The target is a hemerythrin HHE cation binding domain protein from Sphingomonadales.

Target sequence: MMDMTALRGQHEQISLTARQLAQATSDTGTPQSVAALRWSLARQLIAHLALEDRILYPAMQRAPDAAARQTAAQLQGETGALADRFTRYMADWSDDRIAREWSAFCAETRLILAALAERVDRENRTLYPLADQQRRPTPPVARAS

Starting antibody Fv: VH: QVQLQESGPGLVKPSETLSLTCTVSGFSTRLQLLHWVRQAPGKGLEWLGVILLHVATRYNTPFTSRLTISVDTSKNQFSLKLSSVTAADTAVYYCAREYGDSFDHWGQGTLVTVSS VL: EIVLTQSPDFQSVTPKEKVTITCRASQSIGNSLHWYQQKPDQSPKLLIKHASTLESGIPSRFSGSGSGTDFTLTINSLEAEDAATYYCQQDYSPPFTFGQGTKLEIK

Computed backbone of the complex, before any changes:
């Protein structure tokens, strides 16, 4: 049984790194080195999505609440598209292309960071509260499963 | 149940290309990160690089011109190619899975000797 | 790149004693430091992640502490099977780097 604390902590780390990257790309006229920030964000996102796919979504598929199962299925279906979009962003923007096309890179980064922020916000507002409601509310009892 | 296994030739001649394969089982490669690490005889561990999302790679600085890491997702296989090898590339080569920010599973390692 | 310096390089130790190994980072790395054990002719094995979190299945005589630049691996009441080389590793910033290793042998 998964404690949502770890997943929420990953959201905080992702959001921090995303803000740092947004700040580094805020001036389209002043190229900066962003390779470390981009790779940190990618590692954090992949680890987060993998943990959700392996642990959270299977547990939500077994949840007694039908609305919780349906919400989880919808968001799980969207994970592939987000991962694919982020993969394309990373592959399309080599260090050489970033140096040549800094302004276009900043624009694409703004778009991918907005998509990431929207997904994190939806998980925080809808999915994670539903997951909290499906857990046993208490106690000192021995864990099942 | 997670298993990684390196394979490839144990002897490579100088100036040739070292080529290794890491076969994985017990987990999906879709959202996993795989690293290559090596260890010269009697020496410490040296990180070589990582592949994420099956396409994006990052290499340790001395290897950027010689190293290629790739993946075949249909076979659950990761590959390492290191060109223009010298005796300094003699080492045990490991593949390792990153999960939760650390290297939680390692292959057994394979010794590659560079010798004429 | 971030250099990790371990101390000592080598120590001959008596069973049941407490052993302390240090790792110093060349810049602050928060808690992005992990410890591995490598026995002769074996691959490395994860012991401690994020400076202080014990990996599942690792004996409780192992513990980790520290943050920033100074980190410590402690083995309380050393056992014979703990004879190995120990490495710290950072994942704060690429390239990821390892310490030079600390070899423990049993007297």
């Amino acid at each position: 049984m998964m404690d949502m604390t770890a997943l929420r902590g990953q959201h905080e780390q992702i959001s921090l790194t995303a803000r740092q990257l947004a700040q580094a790309t805020s001036d389209t006229g002043t190229p900066q080195s962003v390779a470390a920030l981009r790779w940190s964000l990618a590692r954090q996102l992949i680890a987060h999505l993998a943990l959700e796919d392996r642990i959270l979504y299977p547990a939500m598929q077994r949840a007694p609440d039908a609305a919780a199962r349906q919400t989880a299925a919808q968001l799980q279906g969207e994970t592939g598209a987000l991962a694919d979009r982020f993969t394309r962003y990373m592959a399309d923007w080599s260090d050489d292309r970033i140096a040549r096309e800094w302004s276009a890179f900043c624009a694409e980064t703004r778009l991918i960071l907005a998509a990431l922020a929207e997904r994190v916000d939806r998980e925080n507002r809808t999915l994670y509260p539903l997951a909290d409601q499906q857990r046993r509310p208490t106690p000192p009892v021995a864990r099942a499963s | 149940q997670v298993q990684l296994q390196e394979s490839g030739p144990g002897l490579v001649k100088p100036s040739e290309t070292l080529s290794l394969t890491c076969t994985v089982s017990g987990f999906s490669t879709r959202l996993q990160l795989l690293h290559w690490v090596r260890q010269a005889p009697g020496k410490g561990l040296e990180w070589l690089g990582v592949i994420l999302l099956h396409v994006a790679t990052r290499y340790n600085t001395p290897f950027t011109s010689r190293l290629t890491i790739s993946v075949d997702t249909s076979k659950n296989q990761f590959s390492l190619k290191l060109s223009s090898v010298t005796a300094a590339d003699t080492a045990v080569y490991y593949c390792a899975r990153e999960y939760g920010d650390s290297f939680d599973h390692w292959g057994q390692g394979t010794l590659v000797t560079v010798s004429s | 790149e971030i250099v990790l310096t371990q101390s000592p390089d080598f120590q001959s130790v008596t069973p049941k004693e407490k052993v302390t190994i240090t790792c110093r980072a060349s810049q602050s790395i928060g808690n992005s430091l992990h410890w591995y054990q490598q026995k002769p002719d074996q691959s490395p094995k994860l012991l401690i992640k994020h400076a202080s979190t014990l990996e599942s299945g690792i004996p409780s005589r192992f513990s980790g502490s520290g943050s920033g630049t100074d980190f410590t691996l402690t083995i309380n009441s050393l056992e014979a099977e703990d004879a190995a080389t120990y490495y710290c590793q950072q994942d704060y910033s690429p390239p990821f780097t390892f310490g030079q290793g600390t070899k423990l042998e049993i007297k």

All structures and binding outcomes here are computer predictions, not measurements.

## Trial 1: H:Leu31 and L:Ser93

If we swap in H:p.Leu31Phe and L:p.Ser93Leu, does the binder hold onto the target any differently? Yes, it is predicted to hold on better. (H: and L: mark the heavy and light chains, each numbered sequentially; target residues have no prefix.)

In CDR-H1, H:Leu31 rests against Leu49 and Ala50. The larger phenylalanine keeps both and also reaches Ile46, Asp53, Thr79 and Ala83, suggesting that its ring covers this mostly nonpolar helical surface more fully. In CDR-L3, H:Phe31 is joined at the interface by L:Leu93, which meets Ala36 where serine made no lasting contact. Elsewhere, H:Tyr99 picks up Ala50, and H:Arg97 no longer sits near the like charge of Arg54. Either substitution could be responsible for the gain. Both enter the reference, the best design so far, on which the next trial builds.

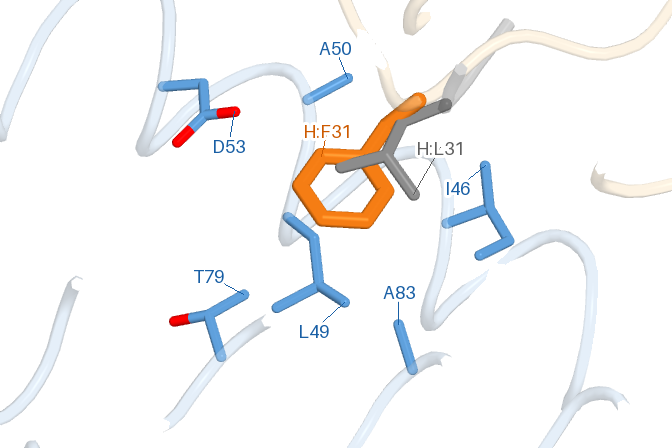
H:p.Leu31Phe, with the old side chain gray, the new one orange, and target residues Ile46, Leu49, Ala50, Asp53, Thr79 and Ala83 blue. These views use one predicted model apiece and draw its polar contacts as dashes; the text goes by what most predictions agree on, which may be fewer bonds.

## Trial 2: H:Ala56

Would H:p.Ala56Trp tighten or loosen the grip on the target? Neither, according to the prediction.

This CDR-H2 alanine already touches Trp39, Met90 and Ala91, and tryptophan finds no new partner. L:Phe96 gains contact with Trp39, but H:Arg58 loses both Trp39 and its salt bridge to Asp95, and H:Tyr99 leaves Ala50. The extra bulk seems only to trade contacts, and the reference stands.

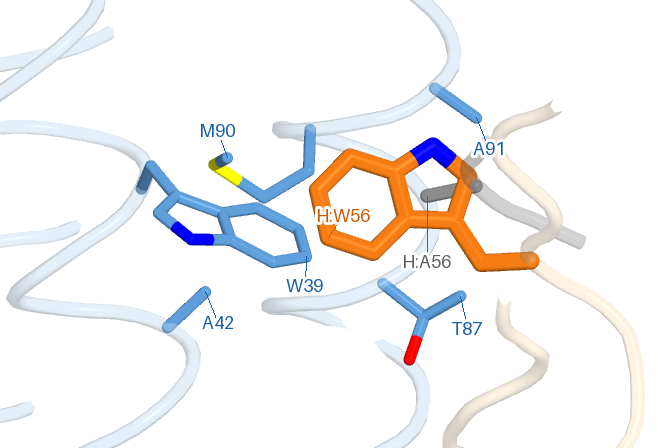
H:p.Ala56Trp beside target residues Trp39, Ala42, Thr87, Met90 and Ala91.

## Trial 3: H:Thr29

Does H:p.Thr29Asn improve binding, or is it a liability? Neither; it is predicted to be neutral.

Both polar side chains only graze Asp53 from CDR-H1. The binder shifts, so that H:Arg30 pairs with Asp84 instead of Asp53, H:Tyr99 hydrogen-bonds to Asp53, H:Leu52 meets Arg43, and H:Arg58 loses its bridge to Asp95. These exchanges may roughly cancel. Threonine stays.

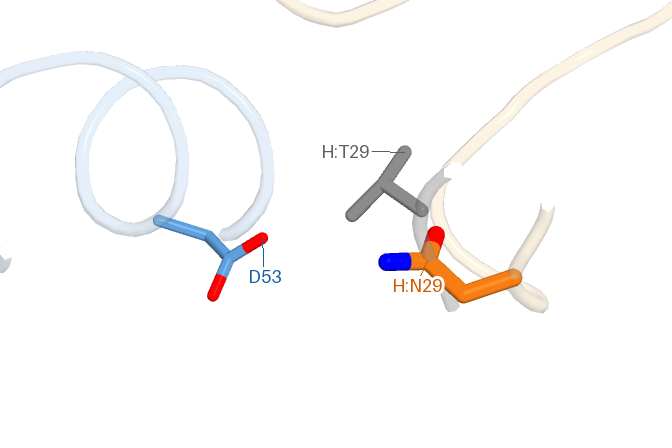
H:p.Thr29Asn near target residue Asp53.

## Trial 4: L:Pro95

Would L:p.Pro95Leu compromise the binder's hold on the target? Unlikely; the hold is predicted to tighten.

Neither residue makes a stable target contact from this CDR-L3 position, so contacts do not explain the gain. Proline restricts the backbone, and replacing it might let the loop settle differently, but that is conjecture. Leucine joins the reference.

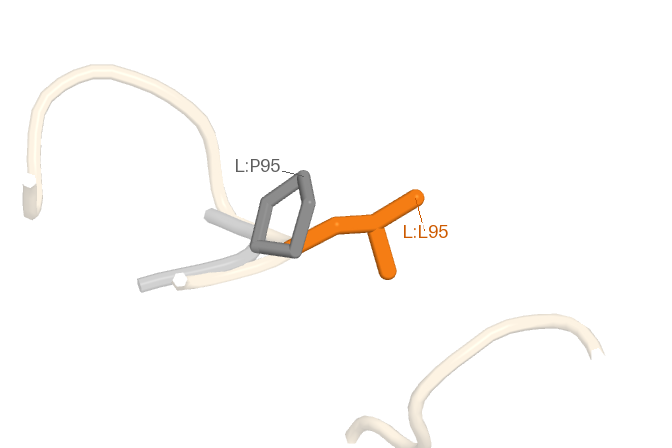
L:p.Pro95Leu, with no target residue close enough to be drawn.

## Trial 5: H:Leu52

Which direction does binding move with H:p.Leu52Ser? Sharply downward, in the prediction.

From CDR-H2, leucine lies against Trp39, Ala42 and Ile46, while the small, polar serine holds none of them. The binder moves: H:Leu53 loses Ile46 and Thr87, H:Val55 slides from Thr87 to Ala42 and Ile46, and H:His54 gains a backbone hydrogen bond to Thr87. This rearrangement apparently cannot replace a hydrophobic side chain on a hydrophobic patch. The reference keeps leucine.

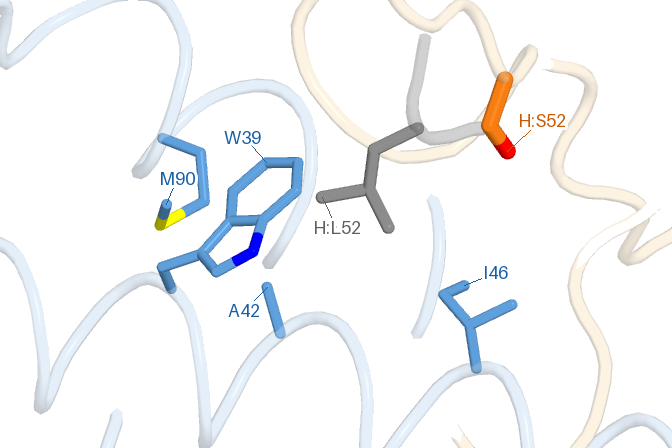
H:p.Leu52Ser with target residues Trp39, Ala42, Ile46 and Met90.

## Trial 6: H:Phe31 and H:Ala56

What happens to binding if we go with H:p.Phe31Asn and H:p.Ala56Glu? It is predicted to get much weaker.

Asparagine keeps Ala50 and hydrogen-bonds to Asp53, but gives up the ring's contacts with Ile46, Leu49, Thr79 and Ala83. Glutamate only brushes Met90 and Ala91, bringing a charge near nonpolar residues without forming a salt bridge. L:Pro94 also loses Ala36. The missing ring is a plausible cause, though the pair cannot be separated here. Neither substitution is kept.

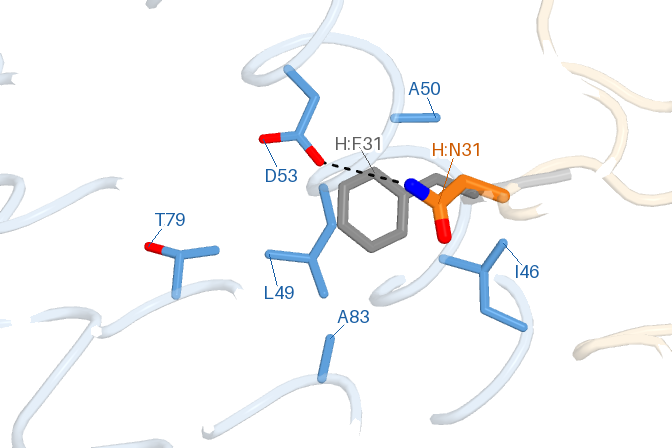
H:p.Phe31Asn among target residues Ile46, Leu49, Ala50, Asp53, Thr79 and Ala83.

## Trial 7: H:Leu33

If we swap in H:p.Leu33Ile, does the binder hold on any differently? Yes, the modelled hold is better.

Both isomers sit against Arg43 and Ile46 from CDR-H1, so a change of partners does not account for the result. Isoleucine branches closer to the backbone and may fit the same space more snugly. It is carried into the reference.

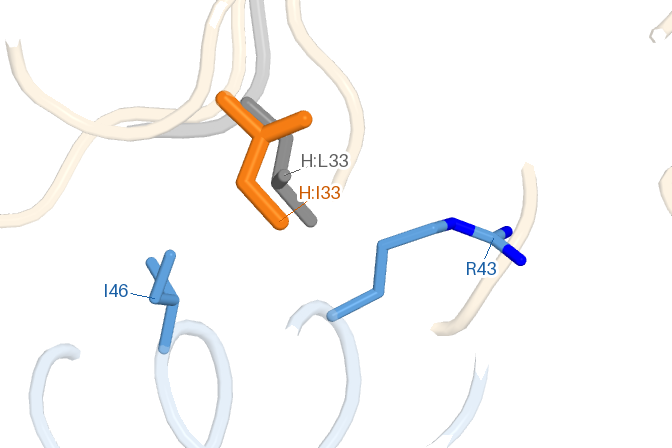
H:p.Leu33Ile beside target residues Arg43 and Ile46.

## Trial 8: H:Arg58

Would H:p.Arg58Ser tighten or loosen the grip? It is expected to loosen it.

This CDR-H2 arginine lies against Trp39 and forms a salt bridge with Asp95. Serine still touches Trp39 but has neither the length nor the charge for the bridge. That loss probably contributes, although the bridge also disappears without a net cost in trials 2 and 3, where other contacts form. Arginine stays.

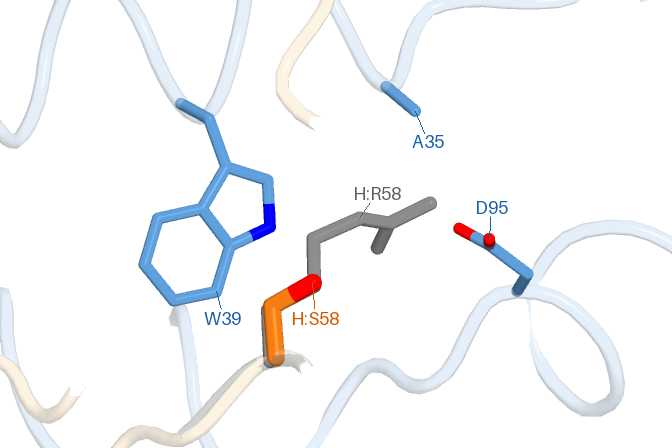
H:p.Arg58Ser with target residues Ala35, Trp39 and Asp95.

## Trial 9: L:Asp91

Does L:p.Asp91Ser improve binding, or is it a liability? It is a serious liability for predicted binding.

In CDR-L3, aspartate engages Arg43 through close packing, a backbone hydrogen bond and a salt bridge. Serine maintains none of these, and the bridge from H:Asp101 to Arg43 goes too. A negative charge here seems to anchor the target's arginine among the binder's acidic residues. The reference is unchanged.

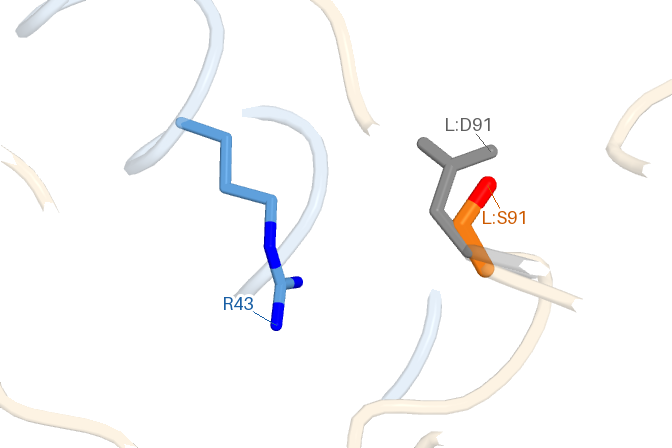
L:p.Asp91Ser beside target residue Arg43.

## Trial 10: H:Ala56 and H:Asp101

Would H:p.Ala56Gln with H:p.Asp101Gly compromise the hold? Yes, the computed hold is far weaker.

Glutamine settles against Trp39 and Met90, which alanine only skims in the current reference. In CDR-H3, glycine removes a salt bridge to Arg43. Elsewhere, H:Val50 gains Trp39 and H:Leu52 gains Ala42, while H:Arg30 loses Asp53, H:Leu53 loses Ala83 and H:Val55 loses Thr87. Lost charge, a more flexible loop or displacement by glutamine could each contribute. Both substitutions are dropped.

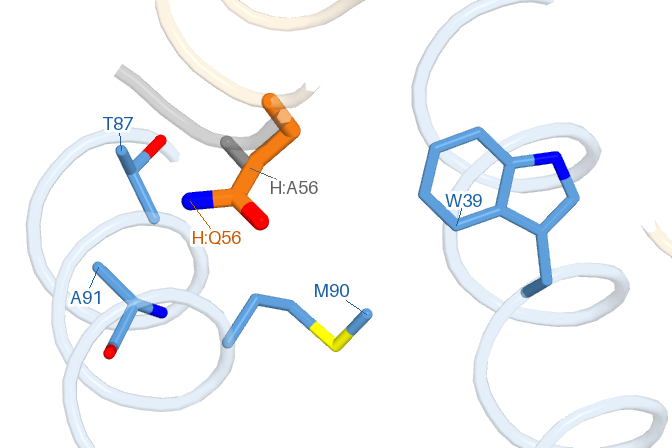
H:p.Ala56Gln near target residues Trp39, Thr87, Met90 and Ala91.

## Trial 11: H:Leu53

Which direction does binding move with H:p.Leu53Val? Nowhere much; the prediction stays about flat.

The shorter CDR-H2 side chain keeps Ile46 and Thr87 but no longer reaches Ala83. H:Leu52 trades Ile46 for Ala42, and H:Arg30 gains a hydrogen bond to the backbone of Gln76. Leucine's extra reach appears dispensable, but with no gain from valine, it remains in the reference.

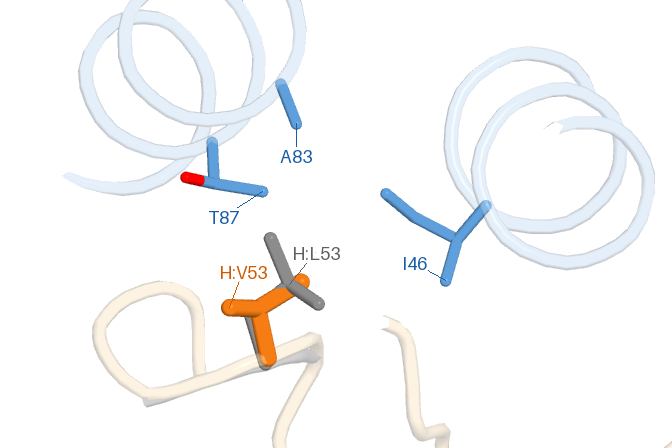
H:p.Leu53Val with target residues Ile46, Ala83 and Thr87.

## Trial 12: H:Arg58 and L:Asp91

What happens if we go with H:p.Arg58Tyr and L:p.Asp91Ser? Predicted binding gets much weaker.

Tyrosine keeps the contact with Trp39, and serine this time retains the backbone hydrogen bond to Arg43, but their salt bridges to Asp95 and Arg43 are gone. New contacts from L:Tyr92 to Ala36, L:Leu93 to Ala35 and L:Phe96 to Trp39 do not make up the difference. Since L:p.Asp91Ser is very costly alone, tyrosine's own effect is unclear. Neither is carried forward.

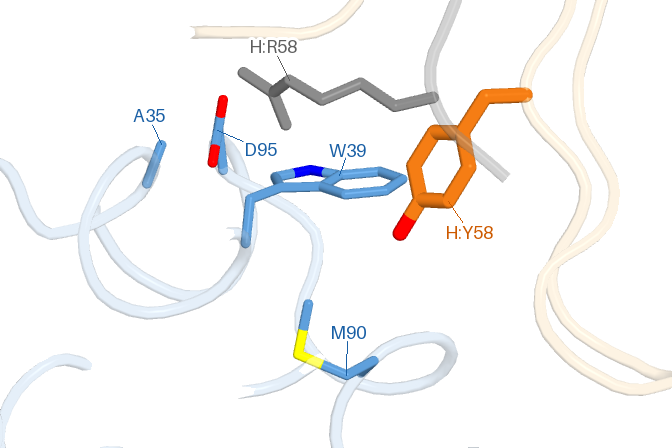
H:p.Arg58Tyr beside target residues Ala35, Trp39, Met90 and Asp95.

## Trial 13: H:Leu53

If we swap in H:p.Leu53Gly, does the binder hold on any differently? Not really; the modelled hold is much as before.

Glycine gives up Ile46 and Ala83 and scarcely reaches Thr87. Meanwhile, H:Arg30 meets Gly80 and moves its salt bridge from Asp53 to Asp84, and H:Leu52 gains Ala42. Together with the valine result, this suggests that the side chain contributes little or that its neighbours can compensate. The reference stands.

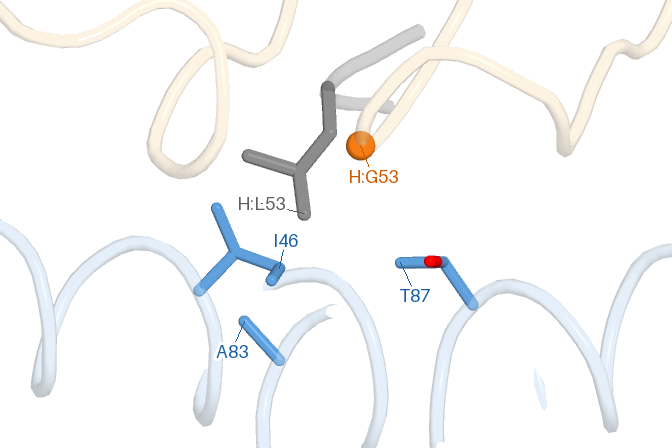
H:p.Leu53Gly near target residues Ile46, Ala83 and Thr87.

## Trial 14: H:Tyr99 and L:Leu93

Would H:p.Tyr99Lys with L:p.Leu93Gly tighten or loosen the grip? Neither, as far as the prediction shows.

In CDR-H3, tyrosine rests on Ala47, which lysine only grazes. Glycine removes the now faint contact between L:Leu93 and Ala36. Arg43 loses its bridge to H:Asp101 but gains a backbone hydrogen bond with H:Gly100, so that bridge may be replaceable. Neither substitution is kept.

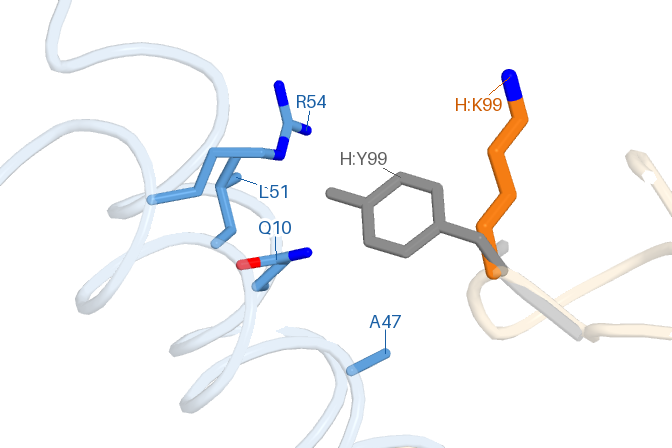
H:p.Tyr99Lys with target residues Gln10, Ala47, Leu51 and Arg54.

## What the predictions favor

The best design is the reference from trial 7, carrying H:p.Leu31Phe, H:p.Leu33Ile, L:p.Ser93Leu and L:p.Pro95Leu. It is predicted to bind far better than the starting Fv, with a confidently modelled interface.

Final sequence: VH: QVQLQESGPGLVKPSETLSLTCTVSGFSTRFQILHWVRQAPGKGLEWLGVILLHVATRYNTPFTSRLTISVDTSKNQFSLKLSSVTAADTAVYYCAREYGDSFDHWGQGTLVTVSS VL: EIVLTQSPDFQSVTPKEKVTITCRASQSIGNSLHWYQQKPDQSPKLLIKHASTLESGIPSRFSGSGSGTDFTLTINSLEAEDAATYYCQQDYLPLFTFGQGTKLEIK

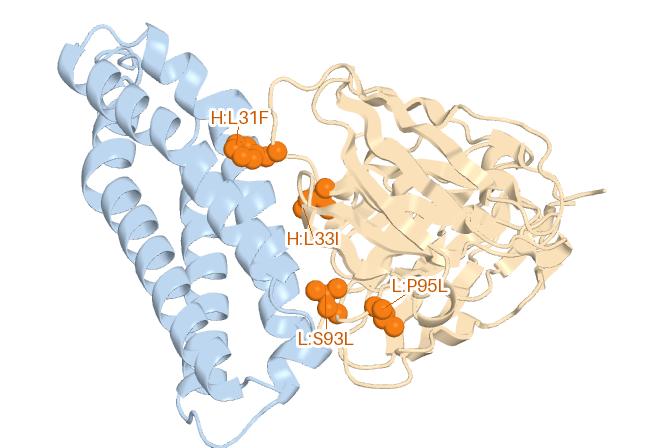
The whole final complex, with the target pale blue, the binder pale orange and the side chains that differ from the start as orange spheres.

The predictions favor hydrophobic cover for the target's helices: leucine at H:52 against Trp39 and Ile46, isoleucine at H:33 against Arg43 and Ile46, and probably phenylalanine at H:31 across Leu49, Ala50, Thr79 and Ala83, though that position is never changed alone. They also favor matched charges. Arg43 pairs with L:Asp91, H:Glu98 and H:Asp101, with the clearest evidence for L:Asp91, while Asp95 pairs with H:Arg58. Leucine is preferred to proline at L:95 despite making no lasting target contact.

There appears to be latitude at H:29, H:53, H:99 and L:93, and extra bulk at H:56 shows no benefit. The changes to avoid are those that put a small polar residue on the hydrophobic patches, as at H:52, or strip the charge from H:58 or, above all, L:91.